Reading a nanobody interface on a bacterial N-acetyltransferase

The target is an N-acetyltransferase from Herbaspirillum rubrisubalbicans, or possibly one domain of it. The site spans a helical face with charged and nonpolar side chains, plus neighbouring strands and loops.

Target sequence: MASLGTLRLRLRLPYTRLMSSSYQVRQISKDDGETLRSIRIAALTDAPYAFGATLEEALAQPLDEFDATAARHATSETSTSFFLNHEMSVVGTVGAFIEAASSGQAYICALWLAPNHRGSNGATMLVDEANRWLFTRGVESVNAWVANSNARAAAFYRKFGFTPTARTQRLPSNPLELETLWVISRPTGKFYS

Starting nanobody: QVQLVESGGGLVQAEGSLRLSCLVSGDISDPLFMGWYRQAPGKQREFVARIILAGITEYADSVRGRFTISKDNSKKTLYLQMGSLQPEDTAVYYCRLLLLKKYWGQGTQVTVSS

Backbone model:
């Protein structure tokens, strides 16, 4: 086993590979209601204007509603959630959904990492998994609304390969703010089944 | 491995106070929540108080204003300060963590006499 000795020798290896092997992404399961509630509250406390819901709304929702959401996201073909795990902790999340009424437009939403895990490969891993889930379901592109005041998110999405569009709207949680729709297209030459 | 050990329970008269402690062993960081639950004889285990990852505290209505949850990260200890205790507070009190898995302590008995 090369774990301990390899760790010292692997300090010469790309740090990104070691950080990547420390993170895992998993899809939400039916038993994740408490996890979903807890991480949503943490995200809204950290970044109250970066999401479409408010902290007050999340605190007022009973756990049974989060249990129902977890159960639905675990098996639905049109909406789900992913969690980022690091060691024994859940440290990030992203949602994915396909709108029924808007020609089947697909979105990712609610991307969040705990502050001490930012700058890692974790956000990329979450968005990769969410995009794979959506593209496997036949969508041609994936959309994300990004608050105009959130330069960090915009930089991340641009580096990932999203591009901003001309579409804007008022941020639901703070109507004095605008958000812009960013989009990424299905990769050429990839088949999803 | 993560273990939770509660202490601080005991016998106290009504209107008295106790401070419960939960020592967390193991290398953990940033649990989704840390909390206290209790189970009275013949009843289901019920929520008492919790601290969510963001530092938000929540209390059951029956203890709001009388109990205070807090933590000391350097001592890896979760606390429950219980004041104005009533006989209805008699129960085994359990510490709980939510990480990838759900963890429970063994419990500590609190008995409030009239």
């Amino acid at each position: 086993m090369a774990s301990l000795g390899t760790l010292r020798l692997r300090l010469r290896l790309p740090y990104t590979r070691l950080m990547s092997s420390s993170y895992q992404v998993r899809q939400i399961s039916k038993d994740d209601g408490e996890t979903l509630r807890s991480i949503r509250i943490a995200a809204l406390t950290d970044a109250p204007y970066a999401f479409g819901a408010t902290l007050e709304e999340a605190l007022a929702q009973p756990l049974d509603e989060f249990d129902a959401t977890a159960a639905r996201h675990a098996t639905s073909e049109t909406s789900t959630s992913f969690f980022l795990n690091h060691e024994m902790s859940v440290v990030g999340t992203v949602g994915a959904f396909i709108e029924a009424a808007s020609s089947g437009q697909a979105y990712i939403c609610a991307l969040w990492l705990a502050p001490n895990h930012r700058g890692s490969n974790g956000a990329t891993m979450l968005v990769d998994e969410a995009n794979r889930w959506l593209f496997t379901r036949g969508v041609e592109s994936v959309n994300a609304w990004v608050a105009n005041s959130n330069a960090r998110a915009a930089a991340f999405y641009r580096k990932f390969g999203f591009t901003p569009t001309a579409r804007t709207q008022r941020l639901p949680s703070n109507p004095l703010e605008l958000e812009t729709l960013w989009v990424i297209s299905r990769p050429t030459g990839k088949f999803y089944s | 491995q993560v273990q939770l050990v509660e202490s601080g329970g005991g016998l106290v008269q009504a209107e008295g106070s106790l401070r419960l402690s939960c020592l967390v062993s193991g290398d953990i960081s940033d649990p989704l929540f840390m909390g206290w639950y209790r189970q009275a004889p013949g009843k289901q285990r019920e929520f008492v108080a919790r601290i969510i990852l963001a530092g938000i505290t929540e209390y059951a209505d029956s203890v709001r204003g009388r109990f205070t949850i807090s933590k000391d990260n350097s001592k890896k200890t979760l606390y429950l300060q219980m004041g104005s205790l009533q006989p209805e507070d008699t129960a085994v009190y359990y510490c709980r963590l939510l990480l990838l898995k759900k963890y429970w302590g063994q419990g500590t008995q609190v008995t409030v006499s009239s």

Numbering runs sequentially along each chain, with no antibody scheme. The nanobody's CDR2 lies along the target helix from R37 to T45, CDR3 reaches target E34 and the loop around M88, and CDR1 sits between them. Every structure and outcome here is computed, and none has been confirmed by experiment.

The first step is E58D, at a CDR2 glutamate that forms a salt bridge with target R37. The prediction for E58D is a large impairment of binding. The model cannot place the variant with confidence, so there are no new contacts to read. Aspartate keeps the charge but is a methylene shorter, which suggests that reach matters.

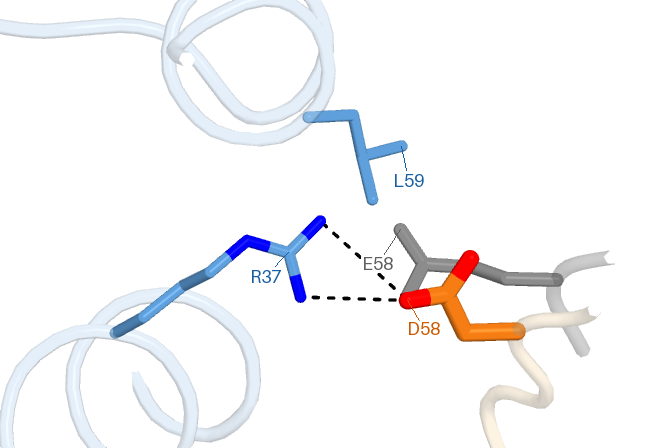
E58D beside target R37 and L59, with the old side chain gray, the new one orange and the target's residues blue. The close-ups each come from a single predicted structure, whose polar contacts are dashed; only those that persist from model to model count as bonds in the text.

Y103F removes the hydroxyl from a CDR3 tyrosine resting against target M88. The mutant should bind about as well as the running best, so the starting design stays. Phenylalanine still meets M88, implying that the hydroxyl adds little.

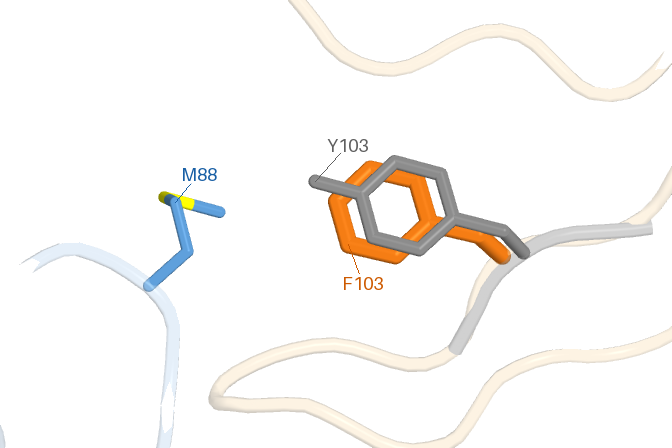
Y103F beside target M88.

I52F puts an aromatic ring in place of a CDR2 isoleucine lying on target S38 and I41. Next to the running best, this variant is predicted to bind far better, and it is carried forward. F52 keeps the same partners and probably covers that patch of helix more fully. Its neighbours adjust: binder I56 picks up target L55, while binder L53 and A54 leave target A42.

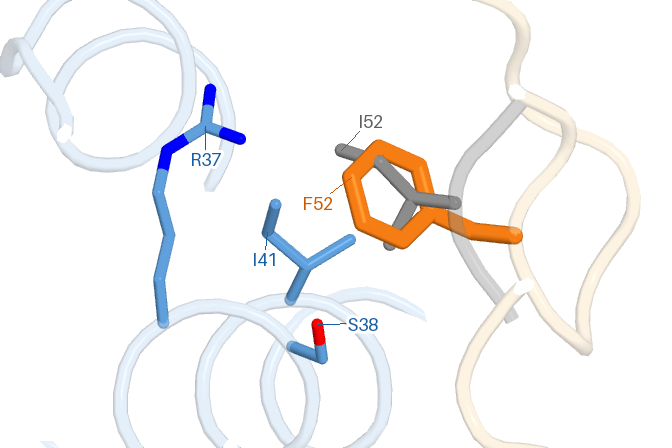
I52F with target R37, S38 and I41.

The next step pairs L98I with Y103R in CDR3, where the leucine lies against target E34 and the tyrosine against M88. I'd call the pair a heavy loser for predicted binding. I98 shifts to target T35, R103 finds no stable partner, and binder L100 loses both its side-chain contact and its backbone hydrogen bond with M88. That loosened grip could explain the result, but I can't divide the blame between the edits.

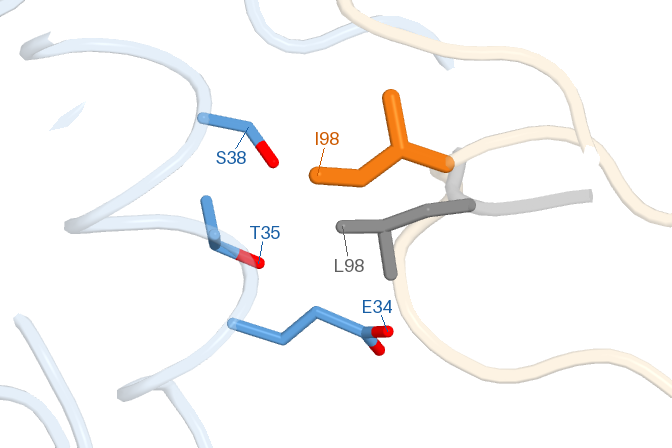
L98I with target E34, T35 and S38.

K102R exchanges a CDR3 lysine, salt-bridged to target E34, for arginine. The computed outcome is a plain impairment, so lysine stays. The arginine loses the bridge and only grazes target D31. Presumably its broader head group fits poorly here despite having the same charge.

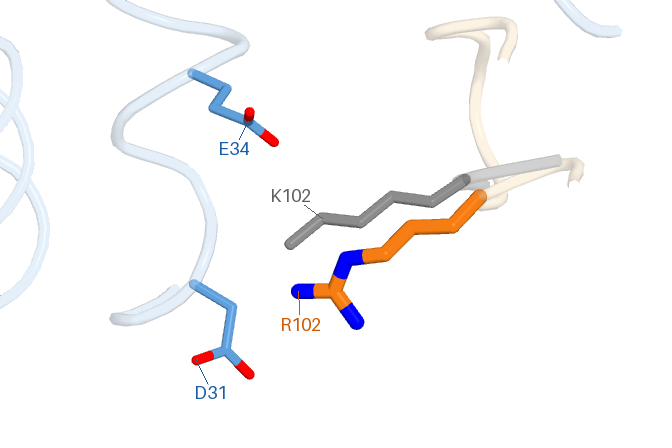
K102R with target D31 and E34.

F52D swaps the ring on target S38 and I41 for a small acid. The mutant should bind far less avidly than the running best, and no reliable complex emerges. Taken with isoleucine and phenylalanine, this suggests the position needs nonpolar bulk, whereas a carboxylate would be costly to bury against I41.

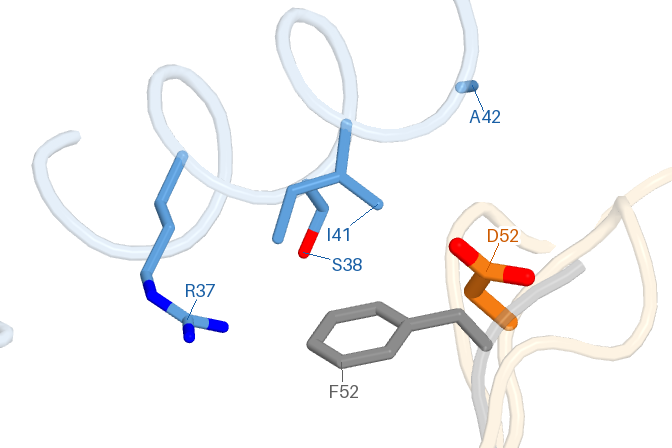
F52D with target R37, S38, I41 and A42.

L99Y enlarges a CDR3 leucine that touches target M88 and S89. Against the running best, the variant is expected to bind far worse. Tyrosine keeps both partners, but binder L100 loses S89, and the hydrogen bonds from CDR1 to that serine rearrange. The ring may crowd the spot where these two loops meet, though the contacts hardly account for so large a drop.

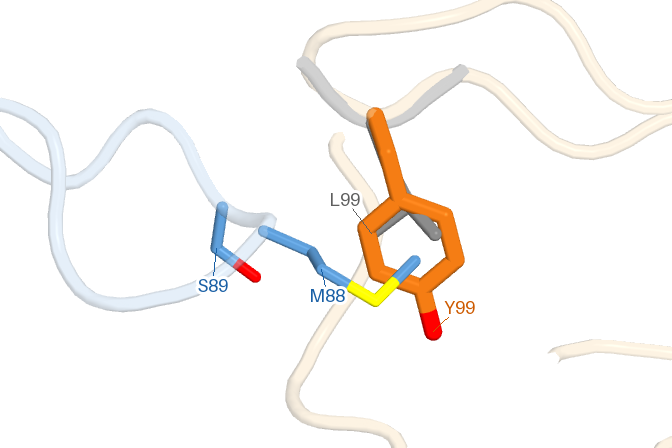
L99Y with target M88 and S89.

A54G and E58G come together in CDR2, removing a methyl group on target T45 and the acid paired with R37. I'd call the combination a loser for modelled binding. G54 only brushes T45 and G58 has no lasting contact, although binder L53 regains target A42. The missing salt bridge is my suspect, but neither edit is tested alone. Deleting the acid in this pair costs less than shortening it did earlier, so bridge loss cannot be the whole story for E58D.

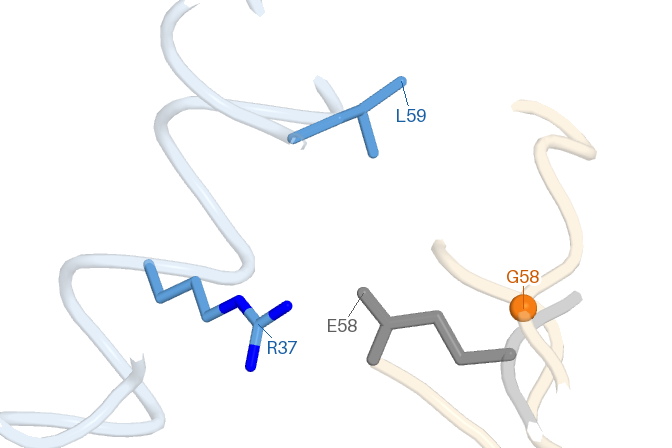
E58G with target R37 and L59.

L32S changes a CDR1 leucine nestled among target T35, S38, I39 and V90. A large impairment of binding is the predicted result, and the model settles on no trustworthy arrangement. Leucine spans the gap between helix and strand, and a small polar serine would probably leave that hollow unfilled.

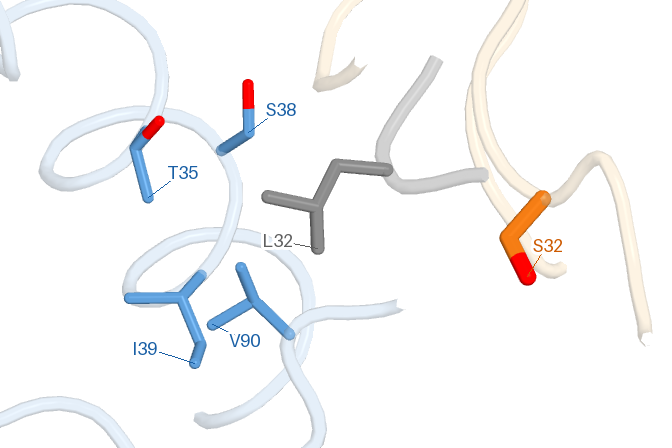
L32S, with the variant laid onto the earlier design's pose, among target T35, S38, I39 and V90.

F33Y adds a hydroxyl to the CDR1 ring lying against target E34. This mutant should bind less avidly than the running best, even though the tyrosine hydrogen-bonds to E34. That glutamate already pairs with binder R96, so another donor may not repay the cost of shedding its water.

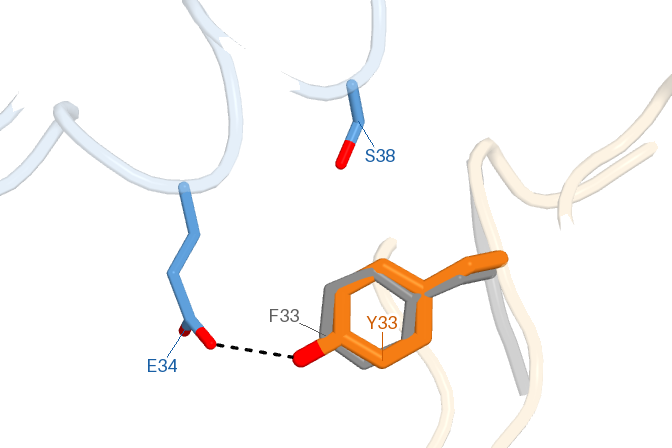
F33Y with target E34 and S38.

I56A trims a CDR2 isoleucine that now touches target L55 and L59. Next to the running best, the variant is predicted to bind better, and it joins I52F. A56 sits on target T45, binder A54 recovers A42, and binder D30 gains a hydrogen bond to H117. My reading is that less bulk lets CDR2 settle against the helix.

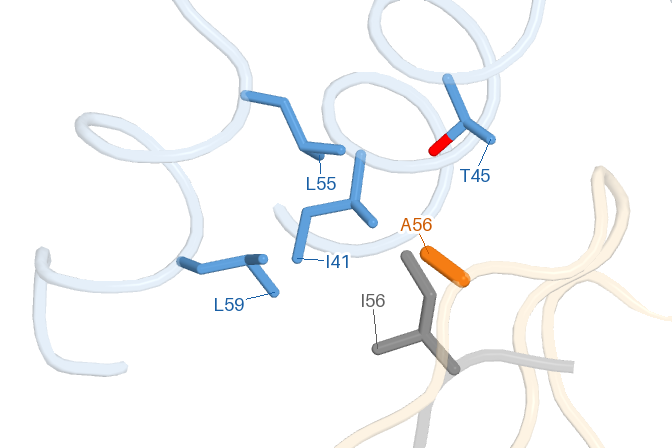
I56A with target I41, T45, L55 and L59.

The following step combines D30M and F33Y in CDR1, where the aspartate hydrogen-bonds to target H117 and the phenylalanine lies on E34. I'd call this pair a loser in the prediction. M30 merely skims target S89, A114, N116 and H117, Y33 again bonds to E34, and binder L99 and L100 slip off S89. Since F33Y was unfavourable by itself, the methionine's share is unclear.

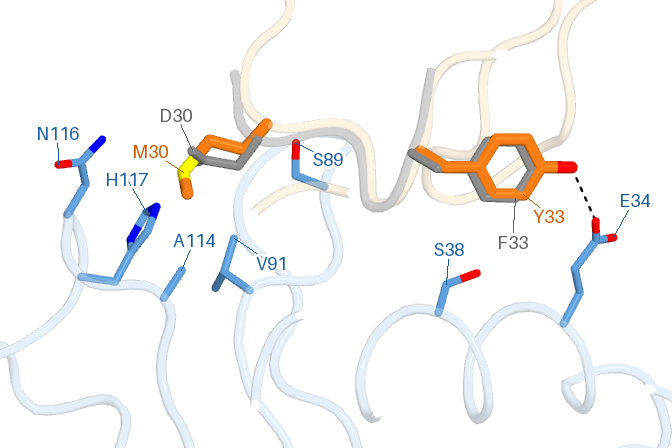
D30M and F33Y with target E34, S38, S89, V91, A114, N116 and H117.

L100W replaces a CDR3 leucine that touches target N85, M88 and S89 and makes a backbone-to-backbone hydrogen bond with M88. The modelled effect on binding is a plain impairment. Tryptophan keeps its hold on M88, backbone bond included, but gives up N85 and S89. The indole is probably too large to lie snugly along this turn.

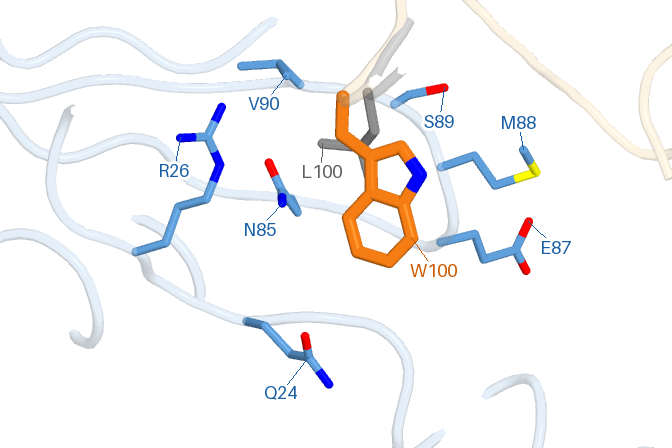
L100W with target Q24, R26, N85, E87, M88, S89 and V90.

D30E lengthens the CDR1 acid that bonds to target H117. The mutant should bind much as the running best does, and aspartate is retained. E30 loses the hydrogen bond and makes only glancing contact with target S89, so that bond seems to be worth little.

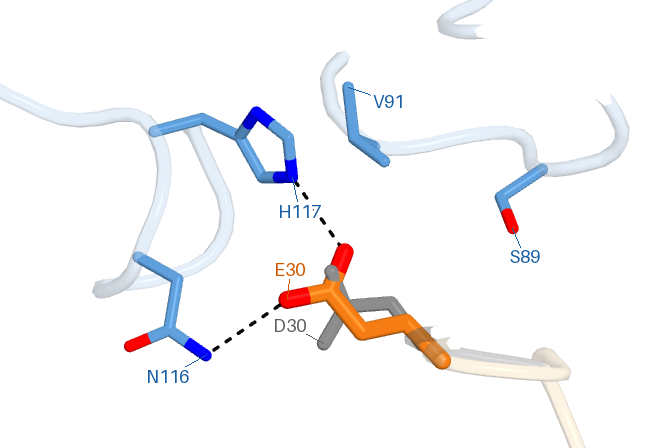
D30E with target S89, V91, N116 and H117.

A54G now comes with L100I. The alanine touches target A42 and T45, while the leucine lies along N85, M88 and S89 with its backbone bonded to M88. Next to the running best, this variant is predicted to bind better, and both edits are kept. G54 is left with a faint touch on T45, and I100 preserves all the leucine's contacts. Glycine may relax the CDR2 turn, or the branched isoleucine may steady CDR3, but the contacts don't explain the gain and neither edit can claim it alone.

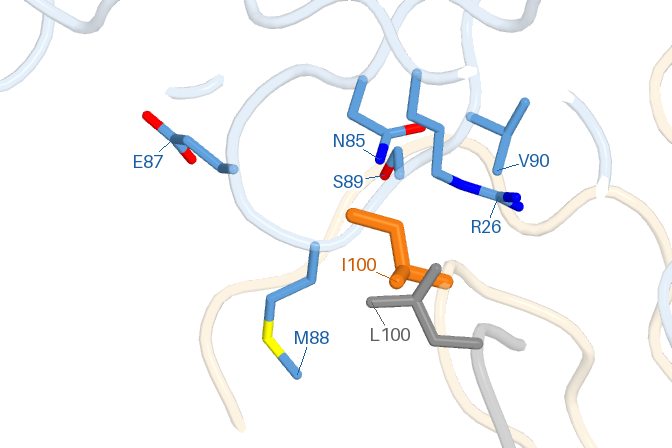
L100I with target R26, N85, E87, M88, S89 and V90.

The best design overall carries I52F, A54G, I56A and L100I. It is predicted to bind far better than the start, with a confidently modelled interface.

Final nanobody: QVQLVESGGGLVQAEGSLRLSCLVSGDISDPLFMGWYRQAPGKQREFVARIFLGGATEYADSVRGRFTISKDNSKKTLYLQMGSLQPEDTAVYYCRLLLIKKYWGQGTQVTVSS

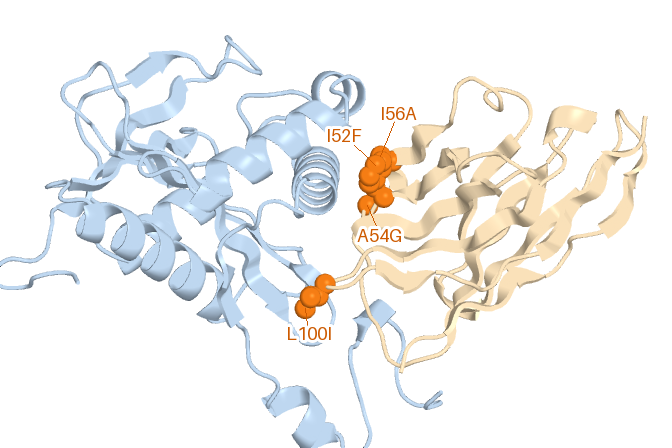
The final complex, with the target pale blue, the binder pale orange and the side chains that differ from the start as orange spheres.

For this target, the predictions favour nonpolar side chains sized to their places. Binder position 32 wants leucine in the hollow formed by target T35, S38, I39 and V90, and position 52 wants phenylalanine over target S38 and I41. Beside that ring, small residues suit the CDR2 turn, with firmer evidence for alanine at 56 than for glycine at 54. Along target M88 and S89, the preference is for leucine at binder 99, leucine or isoleucine at 100 with its backbone bond intact, and either tyrosine or phenylalanine at 103.

Among the charges, the models favour a full-length glutamate at binder 58 for target R37. Around target E34 they prefer phenylalanine at 33 and lysine at 102, although in the final complex the salt bridges to E34 come from binder R50 and R96, neither of which was varied. Position 30 accepts either acid. The changes they disfavour are small polar residues at 32 or 52, large aromatics at 99 or 100, and seemingly mild swaps that alter how a side chain meets target R37 or E34.